# Fitting a minibinder to ribosomal protein uS19

The starting design is a 73-residue minibinder with three helices, and it has no reliably predicted seat on its target, the small ribosomal subunit protein uS19 of Thermococcus kodakarensis.

Target sequence: MARKKEFRYRGYTLDELLNMSLEEFAKLLPSRQRRSLKRGLSPEQKKLLRKIRLAKKGKYNKPIRTHSRDMIVLPEMVGMTIHVYNGKEFVPVEIKEEMIGHYLGEFAMTRKVVQHGSPGVGATRSSMFVAVK

Starting design: GEEEEEDYDGLTYEDFKVIYEDNAEDENIDPEILRKLKALYKEFKRADAKTMKEVRKRMYKFFIKNGMIKDDQ

Predicted structure:
Amino acid sequence: MARKKEFRYRGYTLDELLNMSLEEFAKLLPSRQRRSLKRGLSPEQKKLLRKIRLAKKGKYNKPIRTHSRDMIVLPEMVGMTIHVYNGKEFVPVEIKEEMIGHYLGEFAMTRKVVQHGSPGVGATRSSMFVAVK
Amino acid sequence: GEEEEEDYDGLTYEDFKVIYEDNAEDENIDPEILRKLKALYKEFKRADAKTMKEVRKRMYKFFIKNGMIKDDQ
Repeated sequence: MARKKEFRYRGYTLDELLNMSLEEFAKLLPSRQRRSLKRGLSPEQKKLLRKIRLAKKGKYNKPIRTHSRDMIVLPEMVGMTIHVYNGKEFVPVEIKEEMIGHYLGEFAMTRKVVQHGSPGVGATRSSMFVAVK
Repeated sequence: GEEEEEDYDGLTYEDFKVIYEDNAEDENIDPEILRKLKALYKEFKRADAKTMKEVRKRMYKFFIKNGMIKDDQ
């Protein structure tokens, strides 16, 4: 069995990342994401983060839903399932360690790109019956 | 539990605010429940040190009764 690879982000383990303040963590991000966090979270992003914290305390009993596709995935979100709006519906996204530092909306796609190979094209009709669930 | 800066049953002032906002923005909320929720939140915002604990207690019970938070172990 290959040795279980420990996740690291910029050299830090998940436990180390969890012990960082948001300001400290922001320093590890690309400059665009760093500036976004340093400006402060939007009201919607703050609500999302607090719901996640409530759920970790065992107090939140609803699916966590958000329209904030531009929310940066934080270490404290790992292990949670967040329902992210994709323009038509909320898509359940299970947050994994590898998602840290990415935008949340990257994982809530509006459609599958499964065929054709045509770059950037209207594949709008390629799988019409899989659009809704 | 954990030893934290706890206000009421492990919920901070901000936690009460978030629970309120989450449910007040719910498009499917019963209008009568929404009215009571808003009245309680108005009291919460006006509460001072003498009344805050009692107001939070009433809000907490209201949240549990209406399924807005989970009653934890």

Every structure and every verdict on binding here comes from computation rather than experiment. Each mutant is built on, and compared with, the best design so far, called the parent sequence.

## 1. Y60R

The swap Y60R is predicted to be harmless but brings no gain. It replaces an aromatic ring in the binder's third helix with a flexible, positively charged side chain. Neither version settles convincingly on the target, so there are no contacts to compare, and the parent sequence stays.

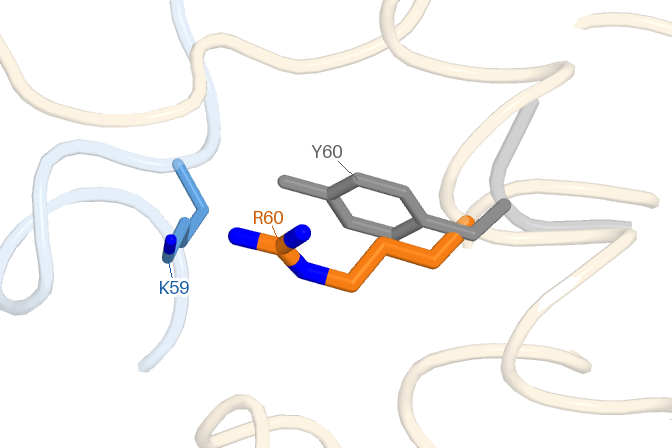
Y60R near target Lys59, with the old side chain gray, the new one orange and the target blue. These views use one predicted model apiece and draw its polar contacts as dashes; some don't hold up in repeat predictions, and the text doesn't count them.

## 2. D22A and K42R

Together, D22A and K42R are predicted to be helpful, and both are carried forward. The binder now has a definite placement, with Ala22 of its first helix resting against the target's loop residues Tyr60 and Lys62. Arg42, in the binder's second helix, makes no lasting contact. A small methyl group plausibly fits this spot better than a carboxylate that needs water around it, although neither swap is tested alone.

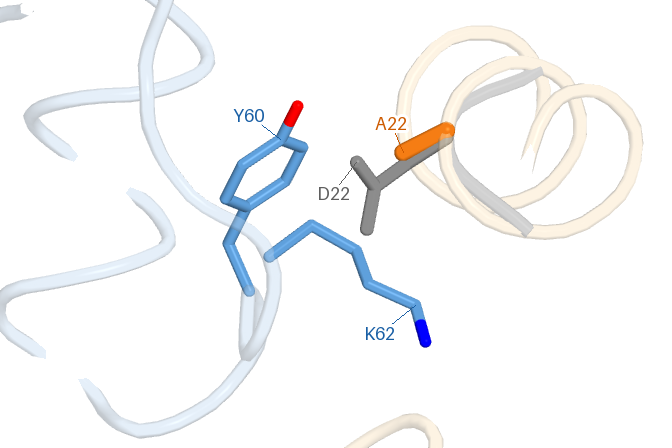
D22A beside target Tyr60 and Lys62, with the old binder overlaid on the new pose.

## 3. K38R and I69V

Combining K38R with I69V leaves the score about level, and neither is kept. Binder position 38, in the second helix, stays out of the interface. In the binder's tail, valine leans on target Lys59 as the larger Ile69 does. That lysine loses a hydrogen bond from the binder's Lys70 backbone and a salt bridge with its Asp72, apparently at little cost.

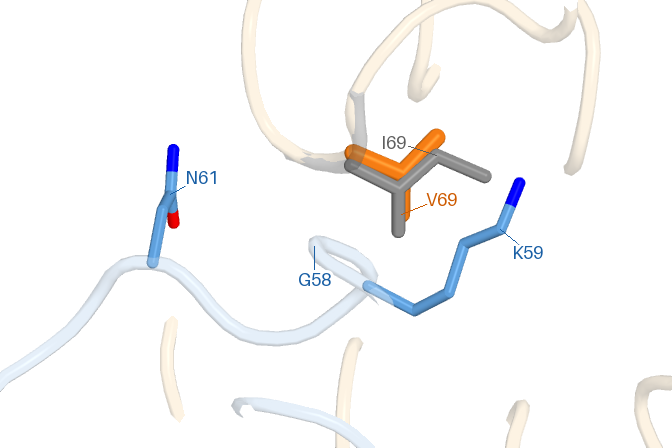
I69V alongside target Gly58, Lys59 and Asn61.

## 4. G10D, D26G and D72T

The mutant carrying G10D, D26G and D72T is inferior by the score and is dropped. All three lie in binder loops. Position 10 only grazes target Lys57 either way. Glycine at 26 gives up both packing and a salt bridge with target Lys62, while Thr72 trades a salt bridge with target Lys59 for a hydrogen bond. Losing two charge pairs with this lysine-rich loop is a likely cause.

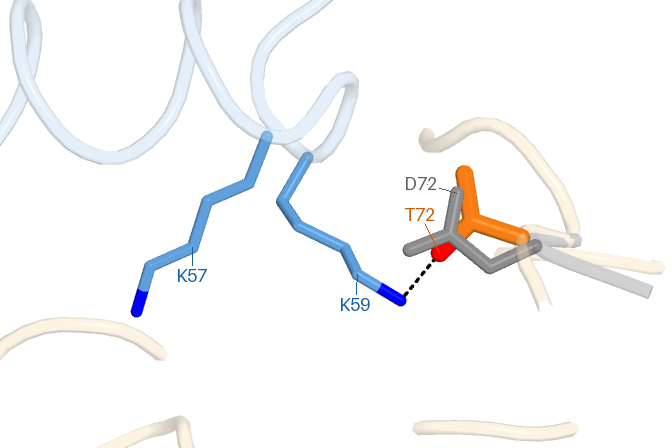
D72T with target Lys57 and Lys59.

## 5. K70H

On its own, K70H is predicted to be harmless, though not worth adopting. The binder's tail holds target Gly58 and Lys59 through backbone hydrogen bonds at position 70, and these survive the change of side chain. Histidine adds a hydrogen bond to target Asn61 but no longer packs against Gly58, which may amount to an even trade.

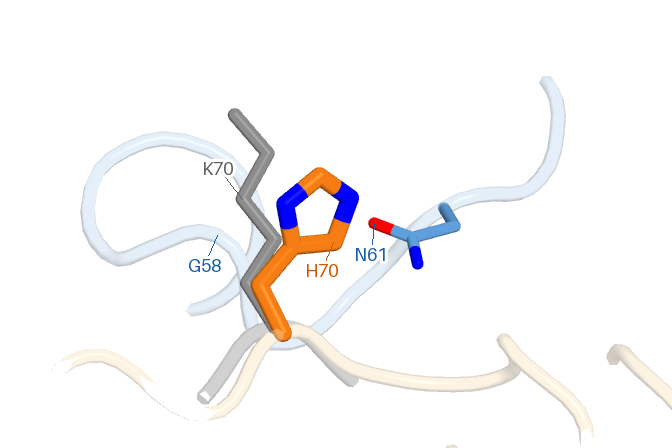
K70H next to target Gly58 and Asn61.

## 6. I69D

I69D is predicted to be very harmful. In the parent sequence, Ile69 lies against target Lys59; with aspartate there, the binder has no dependable placement. An acid might seem a natural partner for lysine, but much of a lysine side chain is hydrocarbon. Since valine is tolerated, the position appears to need nonpolar packing. Isoleucine stays.

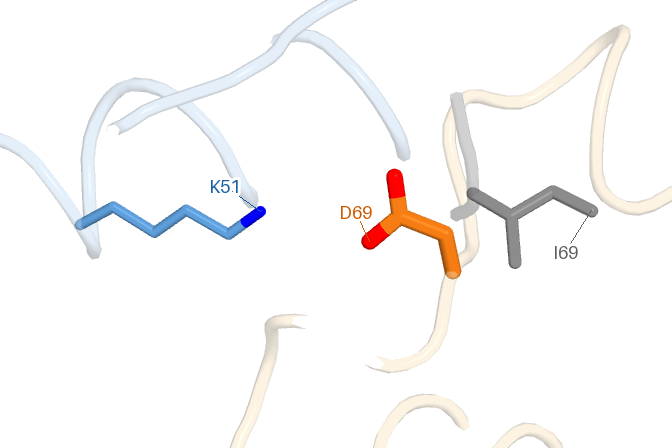
I69D and target Lys51, with the old binder superimposed on the new pose.

## 7. Y8W, F63M and K70H

Y8W, F63M and K70H together are neutral by the score, so the parent sequence stands. Binder positions 8, in a loop, and 63, in the third helix, have no regular target partner before or after. His70 keeps the backbone bonds and rests on target Gly58 and Asn61. Elsewhere, binder Glu6 pairs with target Lys57 and binder Ile19 reaches target Lys59, while binder Glu14 leaves target Arg50. New contacts need not add up to a better design.

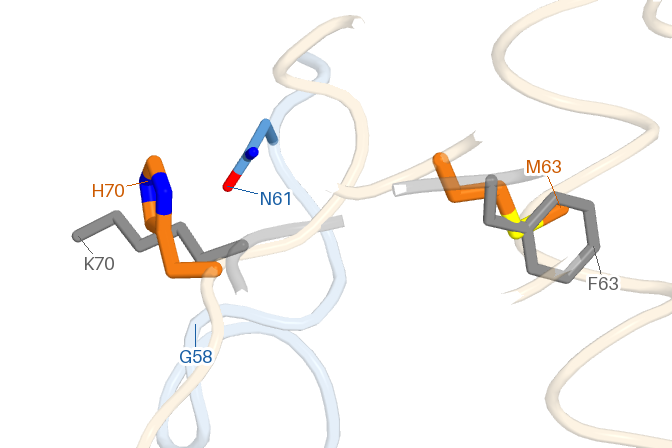
K70H and F63M, shown with target Gly58 and Asn61.

## 8. M68Y and I69E

With M68Y and I69E, the design is far inferior by the score and is discarded. In the parent's tail, the Met68 backbone bonds to target Asn61 and Ile69 contacts target Lys59. The mutant cannot be placed with confidence. This echoes I69D and suggests that position 69 rejects acids, though the bulky tyrosine may share the blame.

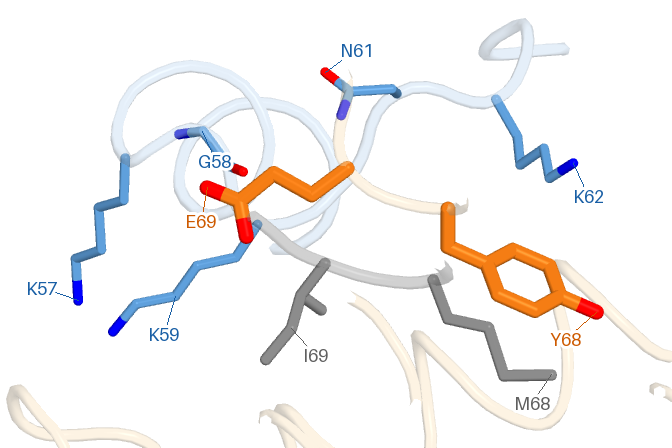
I69E and M68Y by target Lys57, Gly58, Lys59, Asn61 and Lys62.

## 9. D15Q and V18D

The pair D15Q and V18D is predicted to be severely harmful and is not retained. Both sit in the binder's first helix. Asp15 forms a salt bridge with target Arg50 and touches Leu54, while binder Val18 nestles among target Arg50, Lys51, Leu54 and Tyr60. The swaps remove a paired charge and put a new one in a tightly packed spot, where shedding water is costly. Either could explain why the binder loses its defined seat.

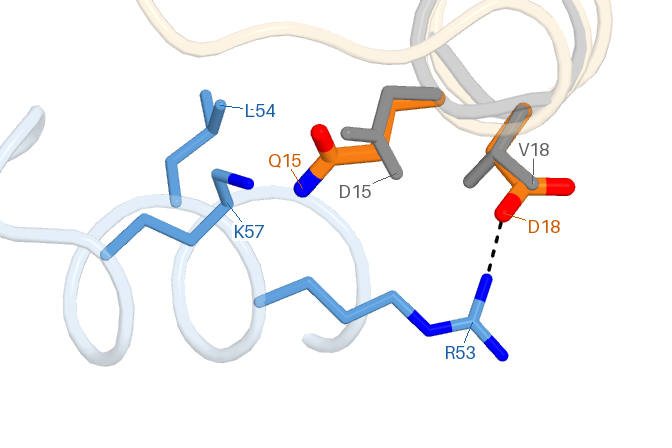
V18D and D15Q with target Arg53, Leu54 and Lys57, the old binder laid over the new pose.

## 10. G67Q

G67Q is predicted to be harmless, with no advantage to carry forward. This binder loop residue bonds to target Asn61 through its backbone, which glutamine can do as well as glycine. Target Lys59 gains packing from binder Asp9 and loses its bond to the binder's Lys70 backbone, changes that seem to balance.

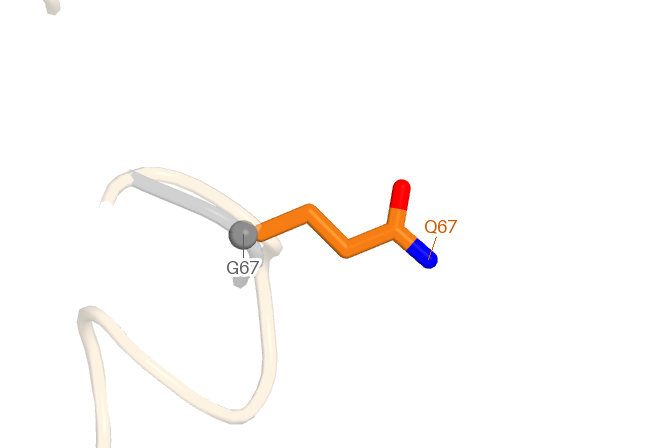
G67Q, with no target residue near enough to be drawn.

## 11. A47S, M59F and K70D

A47S, M59F and K70D give a design that is superior by the score and becomes the parent sequence. Binder Ser47, in a loop, and Phe59, in the third helix, engage the target no more than their predecessors. Asp70 preserves the contacts with target Gly58 and Lys59 and adds a hydrogen bond to Asn61. Histidine bonds to Asn61 too, without benefit, so negative charge near the target's lysines may matter more. The other two swaps could also contribute through the fold.

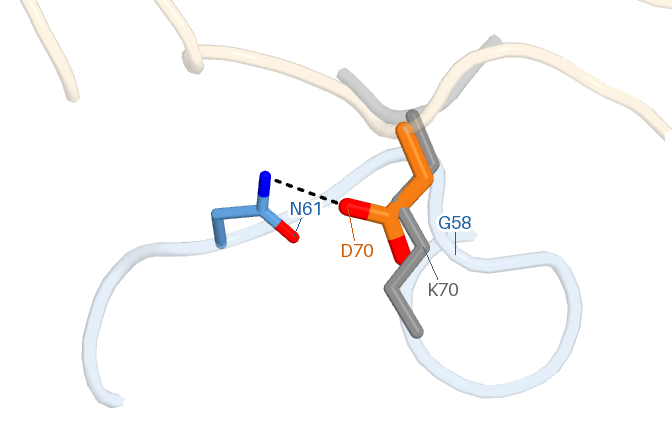
K70D beside target Gly58 and Asn61.

## 12. T12D, N23K and Y60L

Making T12D, N23K and Y60L at once is predicted to be strongly harmful, and none is kept. In the parent sequence, loop residue Thr12 hydrogen-bonds to target Arg50, Asn23 of the first helix lies against target Lys62, and the binder's own Tyr60 hydrogen-bonds to target Lys59. No trustworthy arrangement remains in the mutant. Leucine lacks tyrosine's hydroxyl, and a lysine at 23 may repel Lys62, but the effects cannot be separated.

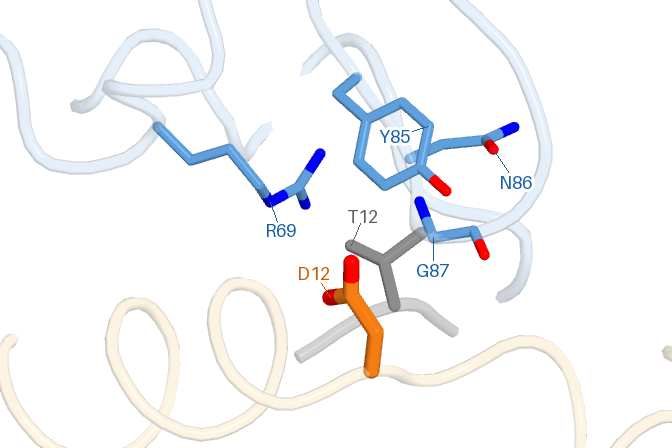
T12D with target Arg69, Tyr85, Asn86 and Gly87, the old binder overlaid on the new pose.

## 13. N23Q

By the score, N23Q is neither superior nor inferior, so asparagine stays. The longer amide still touches target Lys62 and now hydrogen-bonds to target Asn61, while binder Asp70 loses its own bond to that residue. The binder's Gly10 backbone also picks up target Lys57. The bonds seem to be rearranged without net benefit.

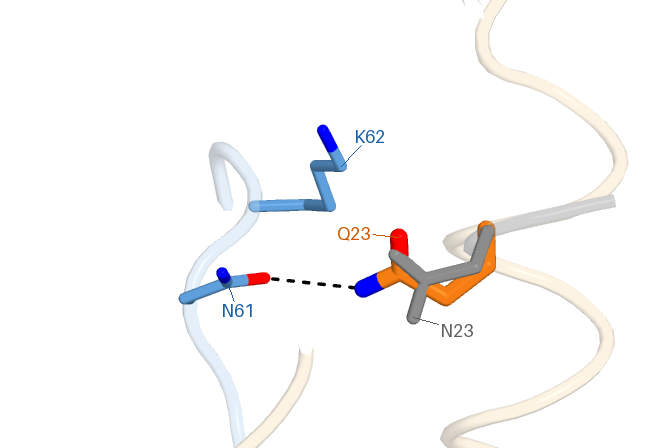
N23Q near target Asn61 and Lys62.

## 14. E14Q, N23F and D72N

The combination of E14Q, N23F and D72N is predicted to be harmful and is set aside. In the binder's first helix, Gln14 still meets target Arg50, and Phe23 covers target Asn61 as well as Lys62. Target Lys59 gains a hydrogen bond from binder Asn72 and a salt bridge from binder Asp9, and binder Met68 bonds backbone to backbone with Asn61. However, binder Val18 comes away from target Arg50 and Leu54, and binder Ile19 also leaves Leu54. The lost packing between helices probably outweighs the gains along the loop.

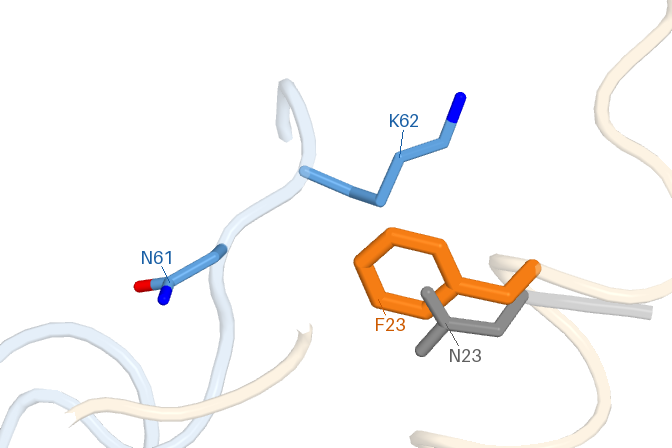
N23F against target Asn61 and Lys62.

## 15. D15E, N23Y and D70T

D15E, N23Y and D70T produce a mutant far inferior by the score, leaving the parent sequence in place. Binder Tyr23 and Thr70 keep the contacts of the residues they replace, although position 70 loses its charge. Glu15 still touches target Leu54 but pairs with target Lys57 instead of Arg50, and binder Thr12, Glu14 and Val18 all lose Arg50 too. One extra methylene may be enough to redirect the salt bridge and undo this cluster, though D15E is not tested alone.

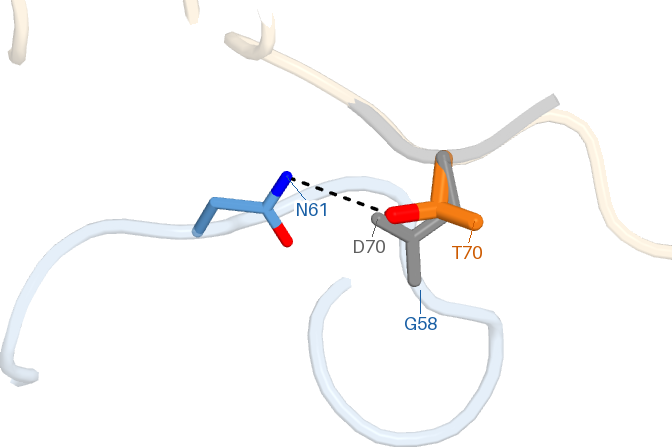
D70T alongside target Gly58 and Asn61.

## 16. V18D and D26Y

V18D with D26Y is predicted to be highly harmful, and both are rejected. The binder loses the valine that fits among target Arg50, Lys51, Leu54 and Tyr60, along with the acid that pairs with target Lys62, and its placement becomes uncertain. As in mutant 9, basic neighbors do not seem to make position 18 a home for aspartate, but again a second swap clouds the attribution.

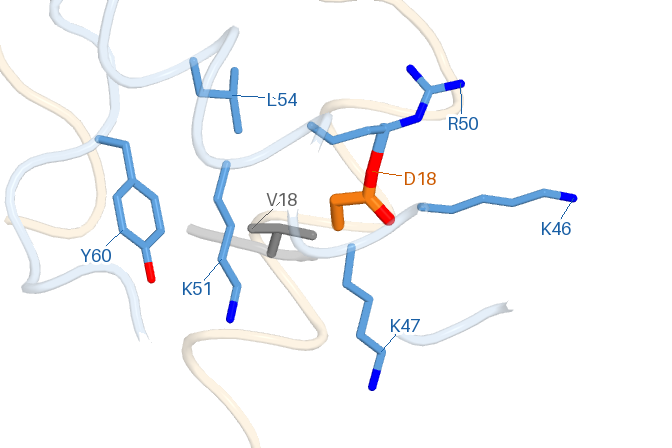
V18D among target Lys46, Lys47, Arg50, Lys51, Leu54 and Tyr60.

## 17. T12V and D72Y

The score rates T12V plus D72Y inferior, so neither goes forward. Valine resembles threonine in shape but has no hydroxyl, and the hydrogen bond to target Arg50 fades to a glancing touch. Tyr72 loses the faint contact that aspartate has with target Lys59. Binder Val18 shifts from target Leu54 and Tyr60 toward Lys47, and binder Asp70 stops packing against target Gly58. New salt bridges from binder Asp9 and Asp71 to Lys59 apparently cannot compensate.

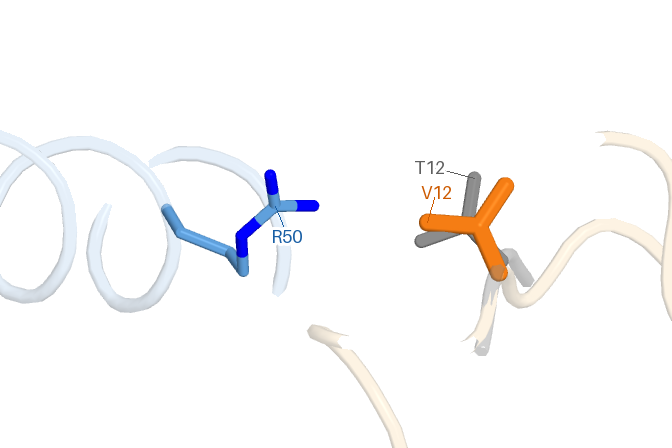
T12V next to target Arg50.

## 18. R42K and D70K

Restoring two original lysines through R42K and D70K is predicted to be harmful, and the parent sequence holds. Binder position 42 remains outside the interface. Lys70 keeps target Gly58 but loses the bonds to Lys59 and Asn61, which find other partners in binder Asp9, Ile69 and Asp71. Binder Val18 and Ile19 both slip off target Leu54, and Val18 also leaves target Arg50. The result fits a preference for acid over base at 70, without isolating it.

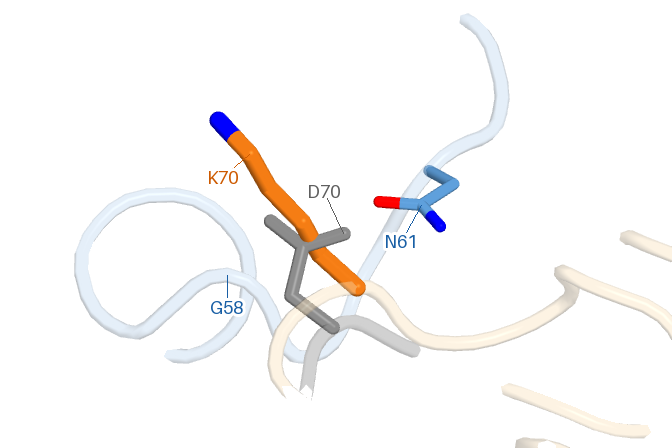
D70K by target Gly58 and Asn61.

## 19. A22G

The single swap A22G is predicted to be helpful and is adopted. Binder Ala22 presses against target Tyr60 and Lys62, whereas glycine only brushes them, so the contacts alone do not explain the gain. Glycine usually destabilizes a helix, but here removing the methyl group may let the neighboring surfaces fit more comfortably. That would agree with the earlier move from aspartate to alanine.

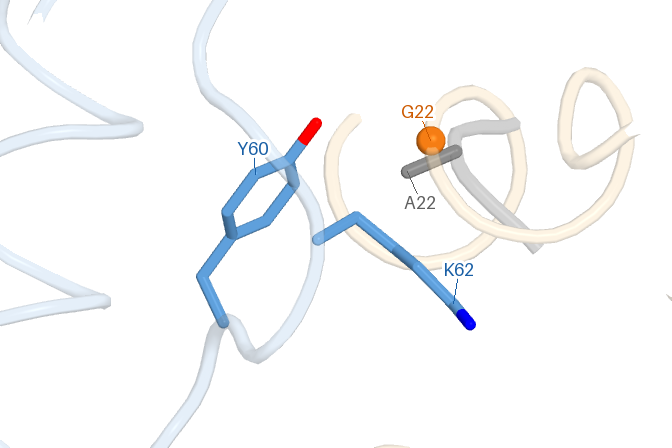
A22G facing target Tyr60 and Lys62.

## The resulting design

Mutant 19 is the best overall and is far superior to the start by the score. It carries D22G, K42R, A47S, M59F and K70D, and its interface is predicted with moderate confidence.

Final sequence: GEEEEEDYDGLTYEDFKVIYEGNAEDENIDPEILRKLKALYREFKRSDAKTMKEVRKRFYKFFIKNGMIDDDQ

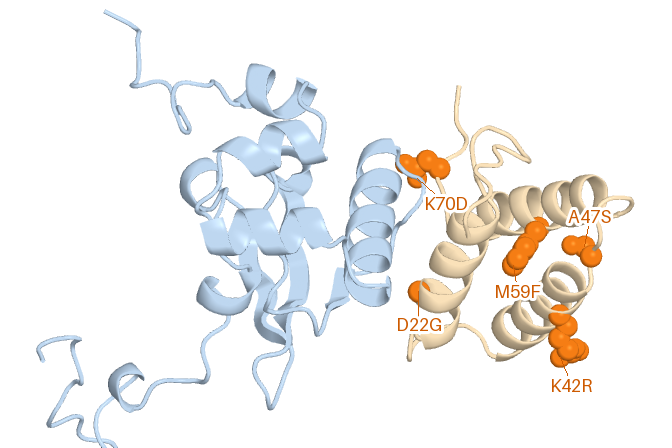
The whole final complex, with the target pale blue, the binder pale orange and side chains that differ from the start as orange spheres.

## What this target wants

The predictions favor a binder that meets the target's basic helix and adjoining loop, from Lys47 to Lys62, with a small nonpolar center surrounded by acids. On the binder's first helix, Val18 and Ile19 cover target Leu54, with Val18 also reaching target Arg50, Lys51 and Tyr60. Around them, binder Asp15, Glu21 and Asp26 pair with target Arg50, Lys47 and Lys62, respectively. Binder position 22 does best with glycine, the only gain traced to a single swap, and position 23 accepts either asparagine or glutamine.

In the binder's tail, the predictions favor isoleucine or valine at 69, against target Lys59. Binder positions 67 and 70 grip the target loop largely through their backbones and tolerate some variety, with aspartate the apparent preference at 70.

The clearest thing to avoid is an acid at 69. Mutants with several swaps also argue against aspartate at 18, changing Asp15 even to glutamate, and removing Asp26 or the hydroxyl of Thr12. Extra bonds to the target's loop are predicted to be a poor exchange for Val18's packing against its helix.